Changes to a minibinder against a Methanococcoides zinc ribbon protein

The target was a putative zinc ribbon domain-containing protein from Methanococcoides.

Target sequence: MDMKEFEGMVFCQSCGMPLGKDEDFGTNADGIKNDEYCLYCYQTGKFTQPDITLEEMIEQTSKAIDKEGVMSLEEAKELSQQNIPKLKRWK

Starting minibinder sequence: QQLKEFLKLFKKLLKGFKNGENFSEVISELIKLLKKNKVNRKLAKKAIKILERLKKVKDKGSKKAILFVLFWLFQKLIQAAKKQKNQ

Structure prediction before any mutation:
Amino acid sequence: MDMKEFEGMVFCQSCGMPLGKDEDFGTNADGIKNDEYCLYCYQTGKFTQPDITLEEMIEQTSKAIDKEGVMSLEEAKELSQQNIPKLKRWK
Amino acid sequence: QQLKEFLKLFKKLLKGFKNGENFSEVISELIKLLKKNKVNRKLAKKAIKILERLKKVKDKGSKKAILFVLFWLFQKLIQAAKKQKNQ
């Protein structure tokens, strides 16, 4: 199962975070909502972290999950390694 | 069978998050289904704990991180259920 199995749901194609309200989405160069990336990853038509590598994004996401205390850092890293490479930005 | 109801409830959960709606009832229904899961009880128990935390969390950033985890745990549970179905 990949992100496409959940039609009607939008996940940031850079970090994998679910996108709810329009304010959660990033913006294109013209200021209009970008439908693929979140506001933390994509602003004014550009990635906020343009030089970040795939491995660095996996690590960043894993630390965010670990902060929530819902699983170990090792589990979070395994989960992120399985998920993040499948997103559009990293293909 | 059980897989279809699971997907339906998870889609409801994500839709409620998208709309900013209360999803406590959907979470309770998901927990009930997960308690019946015999395919991968370790993952099901972990998902239940995370779902219960989602009910308590108010911060939007924390909700997003927890939903990310739930999505991938549910994918693993779905894969395990499909493997069992093919046997």
């Amino acid at each position: 199962m990949d992100m496409k199995e959940f039609e009607g749901m939008v996940f940031c194609q850079s970090c994998g975070m679910p996108l709810g309200k329009d304010e959660d989405f990033g913006t294109n160069a013209d200021g209009i909502k970008n439908d693929e990336y979140c506001l933390y990853c994509y602003q004014t038509g550009k990635f906020t972290q343009p030089d970040i590598t795939l491995e660095e994004m996996i690590e960043q996401t894993s630390k965010a999950i670990d902060k929530e205390g819902v699983m170990s850092l090792e589990e979070a890293k395994e989960l992120s390694q399985q998920n993040i490479p499948k997103l559009k930005r990293w293909k | 069978q059980q897989l279809k109801e699971f997907l339906k409830l998870f889609k409801k959960l994500l839709k409620g998050f998208k709309n900013g709606e209360n999803f406590s009832e959907v979470i309770s229904e998901l927990i009930k289904l997960l308690k019946k899961n015999k395919v991968n009880r370790k993952l099901a128990k972990k998902a239940i704990k995370i779902l219960e935390r989602l009910k308590k969390v108010k911060d939007k950033g924390s909700k997003k991180a927890i939903l990310f985890v739930l999505f991938w745990l549910f994918q693993k549970l779905i894969q395990a259920a499909k493997k069992q179905k093919n046997q």

All structures and binding effects here were computed, and experiments might show something different.

The p.Leu7Ile/p.Val69Ile/p.Lys76Arg variant was predicted to bind worse than the starting design, which remained the baseline. Originally, binder Leu7 in helix 1 rested against target Phe6. In helix 4, Val69 sat among target Ile65, Val70, Met71 and Leu79, while Lys76 grazed target Gln82. Each change kept the character of its side chain, yet the variant could not be placed reliably on the target, so none could be singled out.

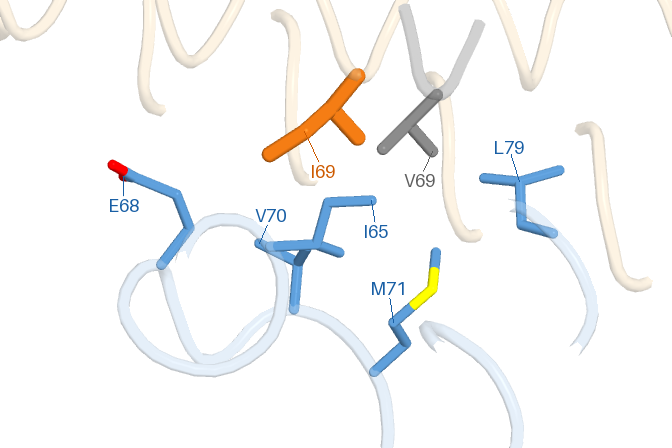
The p.Val69Ile change near target Ile65, Val70, Met71 and Leu79, with the old side chain gray, the new one orange and target residues blue. The close-ups each come from a single predicted structure, whose polar contacts are dashed; a bond that most other predictions lack is treated as absent in the text.

The p.Arg53Asp/p.Phe71Asn/p.Trp72Met variant was modelled as binding less tightly than the baseline and was dropped. Binder Arg53, in helix 3, had formed a salt bridge and a backbone hydrogen bond with target Glu68. In helix 4, Phe71 had touched target Met3, Phe6 and Phe11, and Trp72 had touched Met3, Leu79 and Asn83. No dependable arrangement emerged for the variant. Putting an acid near Glu68 while removing two aromatic rings may have cost too much at once.

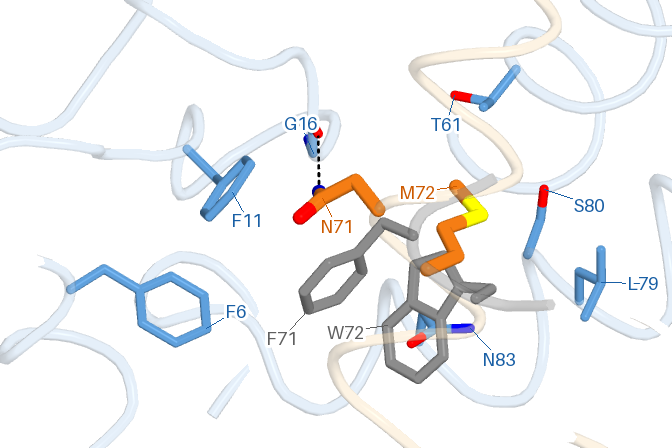
The p.Trp72Met/p.Phe71Asn changes with target Phe6, Phe11, Leu79 and Asn83.

With p.Leu14Ile/p.Phe17Tyr, predicted engagement of the target was essentially unchanged, and the baseline stood. Binder Ile14 kept leucine's contact with target Met9 and added Phe6. In the following loop, Tyr17 stayed against target Gly20, left Pro18 and hydrogen bonded to Asp24, as its added hydroxyl allowed. Binder Lys60 meanwhile lost its salt bridge to that same aspartate, so gains and losses may have cancelled.

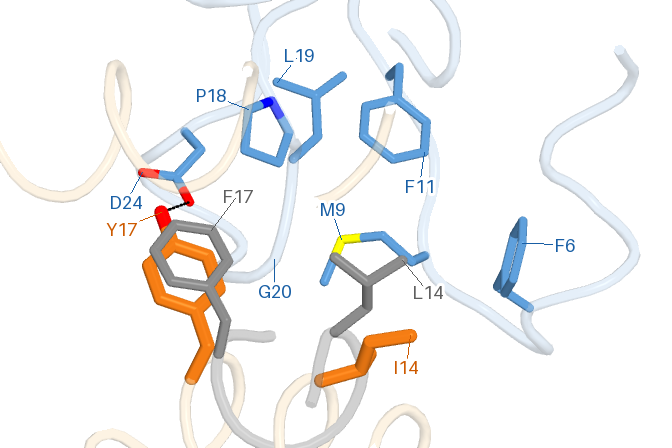
The p.Phe17Tyr/p.Leu14Ile changes with target Phe6, Met9, Pro18, Gly20 and Asp24.

The p.Ala65Ile variant was probably a better binder, by the prediction, and became the baseline. Binder Ala65, in helix 4, had reached only target Glu68. Isoleucine kept that contact and extended to Ala64 and Ile65 on the same target helix. Since this was the only change, the likely explanation was that a larger, branched side chain covered nonpolar surface that alanine's methyl group could not reach.

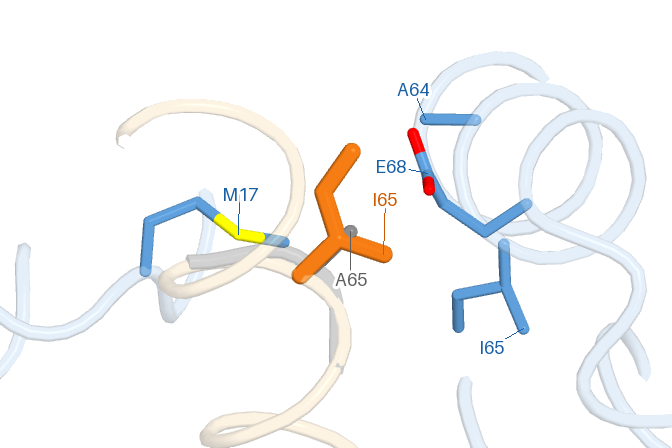
The p.Ala65Ile change with target Met17, Ala64, Ile65 and Glu68.

The expected affinity of p.Phe10Gln stayed level with the baseline, and the change was not kept. Binder Phe10, in helix 1, had leaned on target Phe6, which glutamine only brushed. Neighboring Lys11 also lost a hydrogen bond to the backbone of target Glu5. The ring-to-ring contact had looked useful, but apparently contributed little in this design.

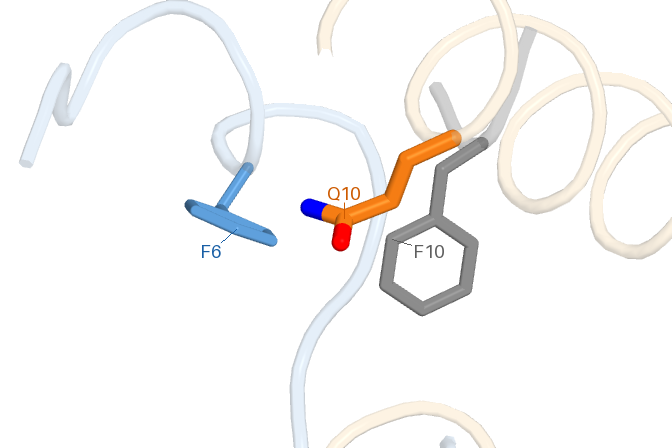
The p.Phe10Gln change beside target Phe6.

The p.Phe10Leu/p.Ile66Glu/p.Phe71Tyr variant showed greatly reduced predicted binding and was discarded. Binder Phe10 had contacted target Phe6, Ile66 had contacted Val70, and Phe71 had lain against Met3, Phe6 and Phe11. The variant's position on the target was too uncertain to interpret. Position 10 had just tolerated glutamine, so suspicion fell more on helix 4, where a carboxylate and a hydroxyl had been introduced beside nonpolar target residues. Neither was tested alone.

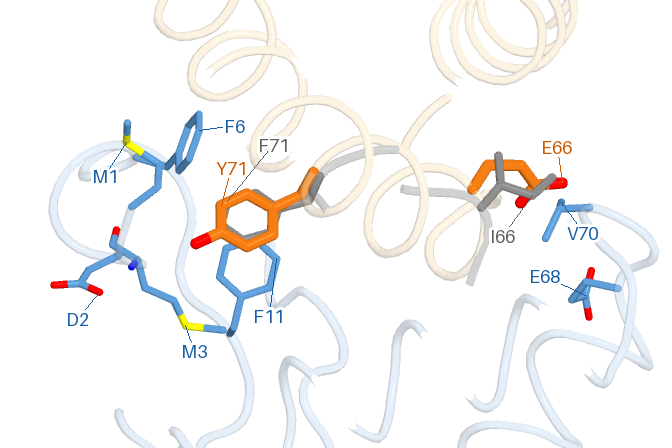
The p.Phe71Tyr/p.Ile66Glu changes with target Met3, Phe6, Phe11, Glu68 and Val70.

Against the baseline, p.Leu14Met came out better in the computation and was carried forward. Binder Met14 touched target Phe6 and Met9, just as leucine had in the baseline. The differences lay nearby: binder Leu7 and Phe10 gained contact with target Glu5, and Phe17 with Leu19, while Lys11 lost its bond to Glu5 and Lys18 left Gly20. Flexible, unbranched methionine may have let helix 1 settle more comfortably, although its own contacts did not explain the gain.

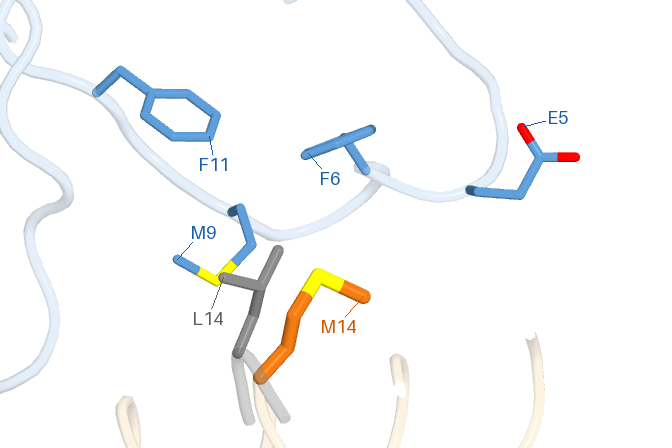
The p.Leu14Met change with target Glu5, Phe6, Met9 and Phe11.

The p.Asn19Lys/p.Leu67Val/p.Lys82Leu variant was predicted to hold the target less tightly than the baseline and was set aside. In the binder's loop, Asn19 had skimmed target Lys21, whereas Lys19 found no lasting partner. In helix 4, Val67 made firmer contact with target Pro18 than leucine had, but Leu82 gave up lysine's salt bridge to target Glu5 and gained nothing. That lost charge pair was a plausible cause, though binder Met14 also slipped off target Met9.

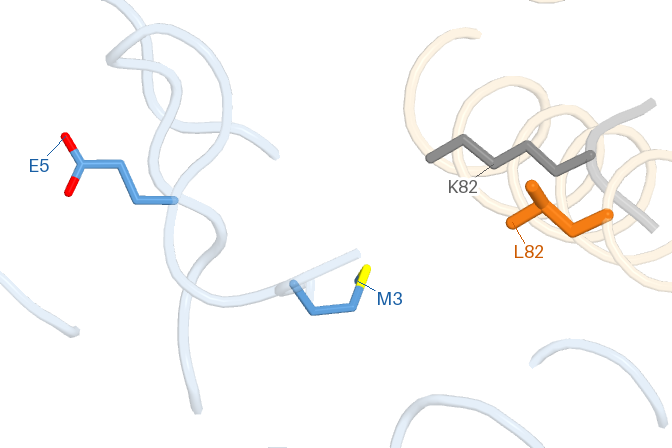
The p.Lys82Leu change with target Met3 and Glu5.

Modelled engagement of the target waned with p.Lys76Ala, and the baseline was retained. Binder Lys76, in helix 4, had been hydrogen bonded to target Gln82. Alanine, short and without a side-chain donor, made no persistent contact. This single change suggested that the polar link mattered, although contacts also shifted farther away, with binder Phe17 leaving target Met9 and Leu19.

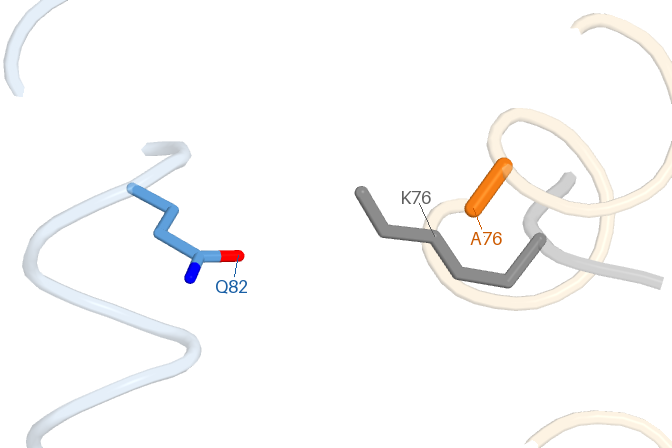
The p.Lys76Ala change near target Gln82.

The prediction marked p.Phe17Asp as probably a worse binder, and it was not kept. From its loop, binder Phe17 had spread across target Met9, Pro18, Leu19 and Gly20. Aspartate held on to none of them, and adjacent Lys18 lost a hydrogen bond to the backbone of target Gly8. A small, charged group presumably could not cover this largely nonpolar surface. Tyrosine, tolerated earlier alongside another change, had preserved the ring.

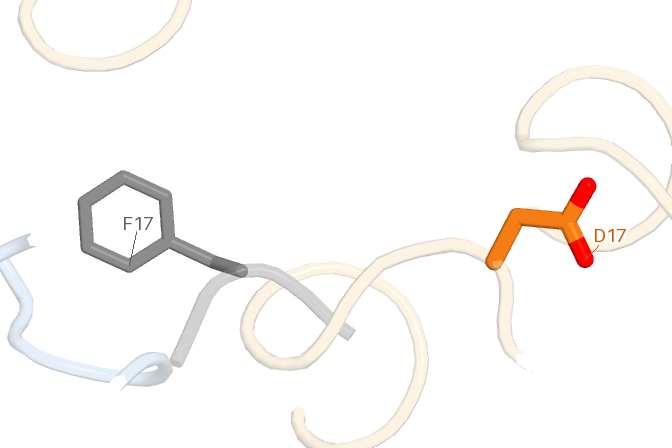
The p.Phe17Asp change, with the old binder laid onto the new pose and no target residue close enough to draw.

The computed affinity of p.Phe68Leu/p.Phe71Asn rose above the baseline, and both helix 4 changes were adopted. Binder Leu68 retained target Gly16, Met17 and Ile65 but no longer reached Leu79. Asn71 kept only target Phe11, giving up Phe6, Met9 and Pro18. Elsewhere, binder Leu7 gained target Phe6, Met14 gained Phe11, and Lys18 gained Gly20. Smaller side chains may have relieved crowding, but the lost contacts offered no direct explanation, and neither change could be credited alone. Asn71, part of an earlier weaker variant, was evidently acceptable in this setting.

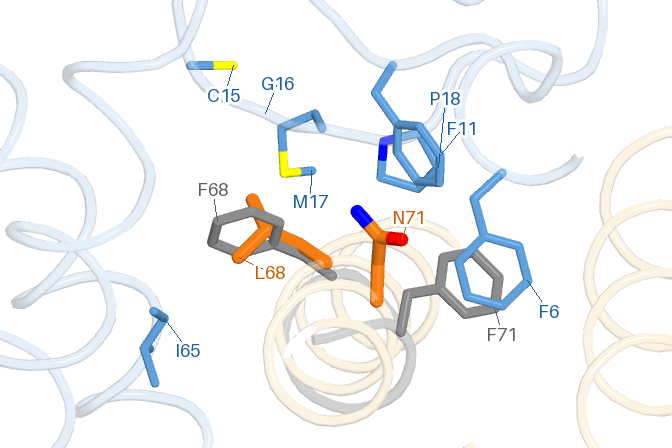
The p.Phe68Leu/p.Phe71Asn changes with target Phe6, Phe11, Gly16, Met17, Pro18 and Ile65.

The p.Leu54Val/p.Trp72Phe variant showed reduced binding in the model and was dropped. Binder position 54, in helix 3, had no stable contact with the target as either residue. Trp72 had spanned target Thr61, Leu79, Ser80, Asn83 and Ile84, and the smaller phenylalanine kept all but Thr61, which binder Leu68 picked up. Binder Ile50 also left target Val70, and Lys60 lost its salt bridge to Asp24. The smaller ring may have fitted less well, though an indirect effect of Val54 remained possible.

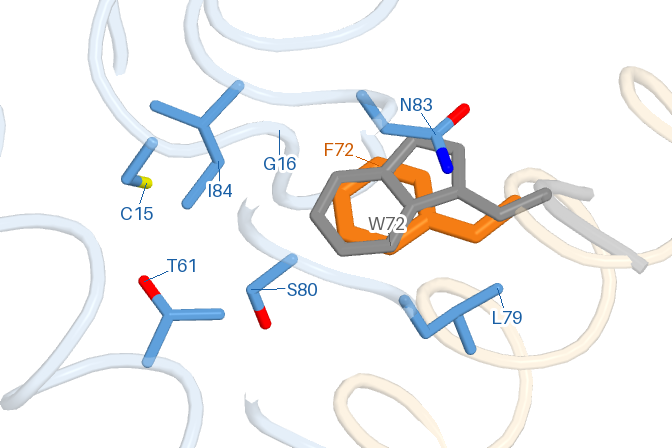
The p.Trp72Phe change with target Thr61, Leu79, Ser80, Asn83 and Ile84.

The p.Lys18Tyr/p.Lys64Phe variant was predicted to be roughly equivalent to the baseline, which stayed in place. In the binder's loop, Tyr18 kept target Gly20 and added Lys21. In helix 4, Lys64 had lain along target Met17 and Pro18 and formed a salt bridge with Asp24. Phe64 kept Met17 but exchanged the rest for Leu39 and Tyr40. New nonpolar contact may have offset the lost charge pair.

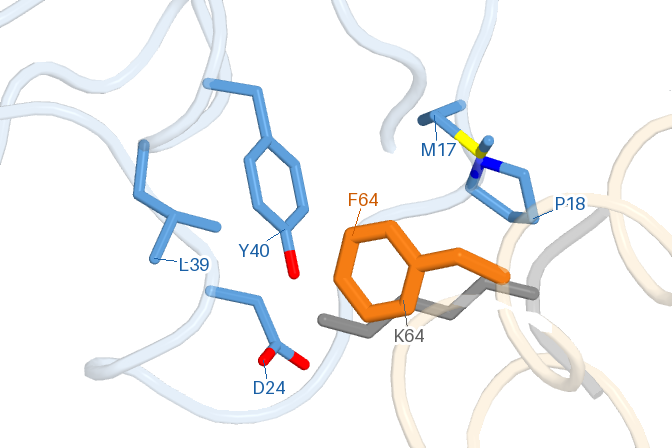
The p.Lys64Phe change with target Met17, Pro18, Asp24, Leu39 and Tyr40.

The p.Val69Ile variant was expected to bind about as tightly as the baseline and was not adopted. Binder position 69, in helix 4, touched target Ile65 with either side chain, so the extra carbon found no new partner. This hinted that Ile69 alone had not sunk the first variant, although the surrounding binder had changed since then.

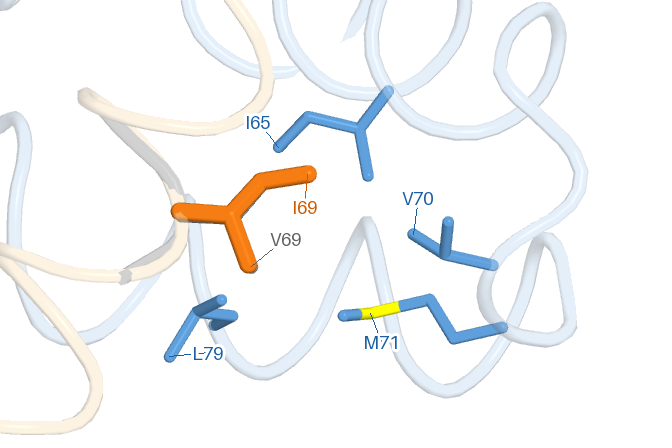
The p.Val69Ile change with target Ile65, Val70, Met71 and Leu79.

With p.Lys76Ile, predicted engagement of the target weakened, leaving the baseline as it was. Binder Ile76 lost lysine's hydrogen bond to target Gln82 and only grazed Leu79, Gln82 and Asn83. In helix 3, Arg53 took over contacts with target Glu75 and Val70 from Lys46 and Ile50. Both a small and a bulky nonpolar residue had now fared worse at position 76, supporting the inference that lysine's reach and polar tip were useful.

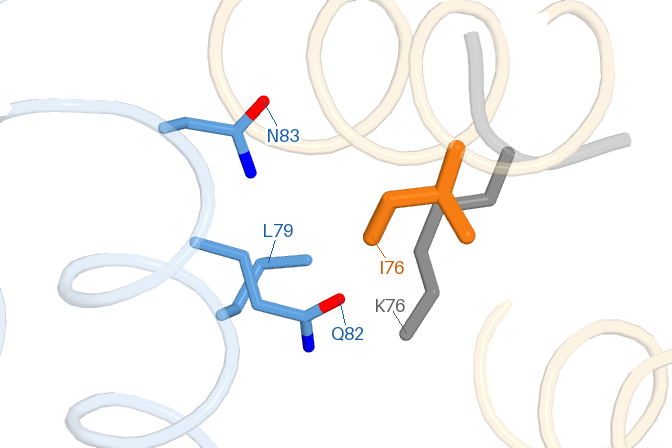
The p.Lys76Ile change with target Leu79, Gln82 and Asn83.

The p.Lys8Arg/p.Gly61Lys/p.Lys64Asp variant was modelled as a probable improvement and became the baseline. Binder position 8 made no regular contact before or after. In helix 4, Lys61 reached target Tyr40, which glycine had not. Asp64 stayed against target Met17, left Pro18, and both touched and hydrogen bonded to Tyr40. It also replaced the salt bridge to target Asp24 with a close approach of like charges. The hold on Tyr40 may have outweighed that repulsion, and replacing glycine may have steadied the helix, but the contributions were not separated.

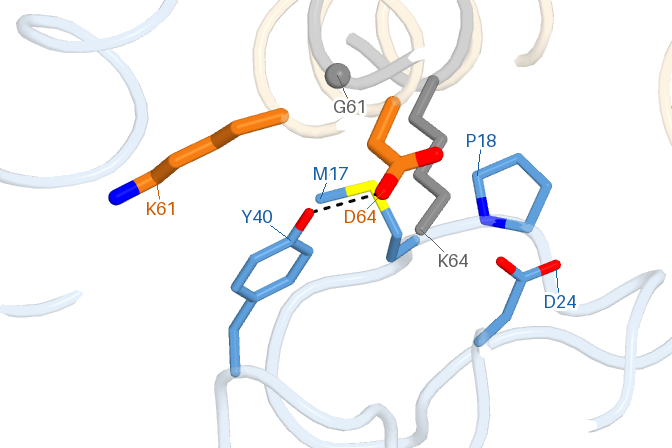
The p.Lys64Asp/p.Gly61Lys changes with target Met17, Pro18, Asp24 and Tyr40.

The predicted affinity of p.Leu67Met/p.Trp72Met fell below the baseline, and neither change was kept. Binder Met67 settled against target Pro18, which leucine had only brushed. Met72 retained target Leu79, Ser80 and Asn83 but lost Ile84, while contacts from helix 1 also shifted. A thin, flexible chain was probably a poor substitute for tryptophan's broad ring, although Met67 could have shared responsibility.

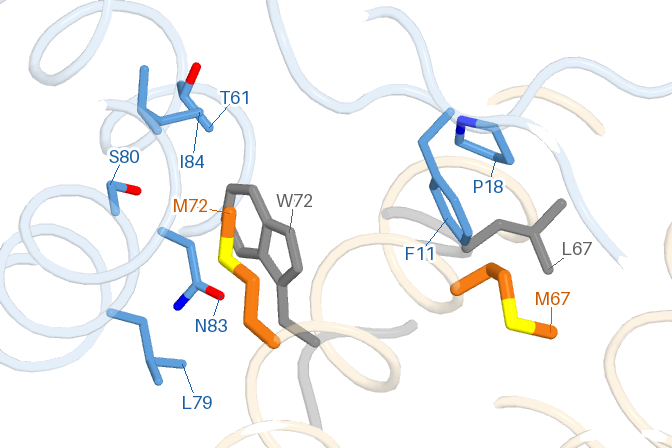
The p.Trp72Met/p.Leu67Met changes with target Pro18, Leu79, Ser80, Asn83 and Ile84.

The best design overall was therefore p.Lys8Arg/p.Leu14Met/p.Gly61Lys/p.Lys64Asp/p.Ala65Ile/p.Phe68Leu/p.Phe71Asn. It was predicted to bind far better than the starting design, with a confidently modelled interface.

Final minibinder sequence: QQLKEFLRLFKKLMKGFKNGENFSEVISELIKLLKKNKVNRKLAKKAIKILERLKKVKDKKSKDIILLVLNWLFQKLIQAAKKQKNQ

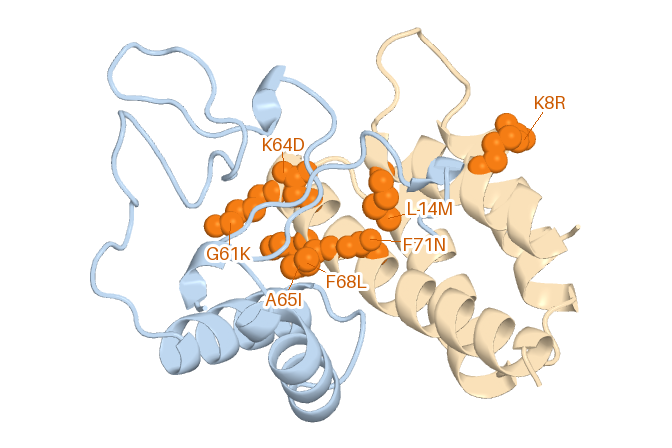
The whole final complex, with the target pale blue, the binder pale orange and side chains that differ from the start as orange spheres.

The predictions favored an interface carried largely by binder helix 4. The clearest preferences, each from single changes, were for a branched nonpolar isoleucine at binder position 65 against target Ala64, Ile65 and Glu68, a hydrogen-bonding lysine at 76 facing target Gln82, and, in helix 1, a flexible methionine at 14 near target Met9. Tryptophan appeared preferable at binder position 72, against target Leu79, Ser80, Asn83 and Ile84, though its replacements always came with other changes.

Other preferences emerged only in combination: the smaller binder Leu68 and Asn71 against target Phe11 and the Gly16 to Pro18 loop, and binder Lys61 and Asp64 around target Tyr40. At the edges, the final model retained salt bridges from binder Lys46 to target Glu75 and from Lys60 to Glu23 and Asp24, with binder Arg53 and Ser62 hydrogen bonded to target Glu68. Binder position 10 tolerated glutamine, and 69 accepted valine or isoleucine.

The predictions argued against nonpolar replacements for binder Lys76 and against aspartate in place of Phe17, although that ring was not among the final design's contacts. More tentatively, they disfavored shrinking binder Trp72, removing the charge at 82, and placing acids at 53 or 66, near target Glu68 and Val70.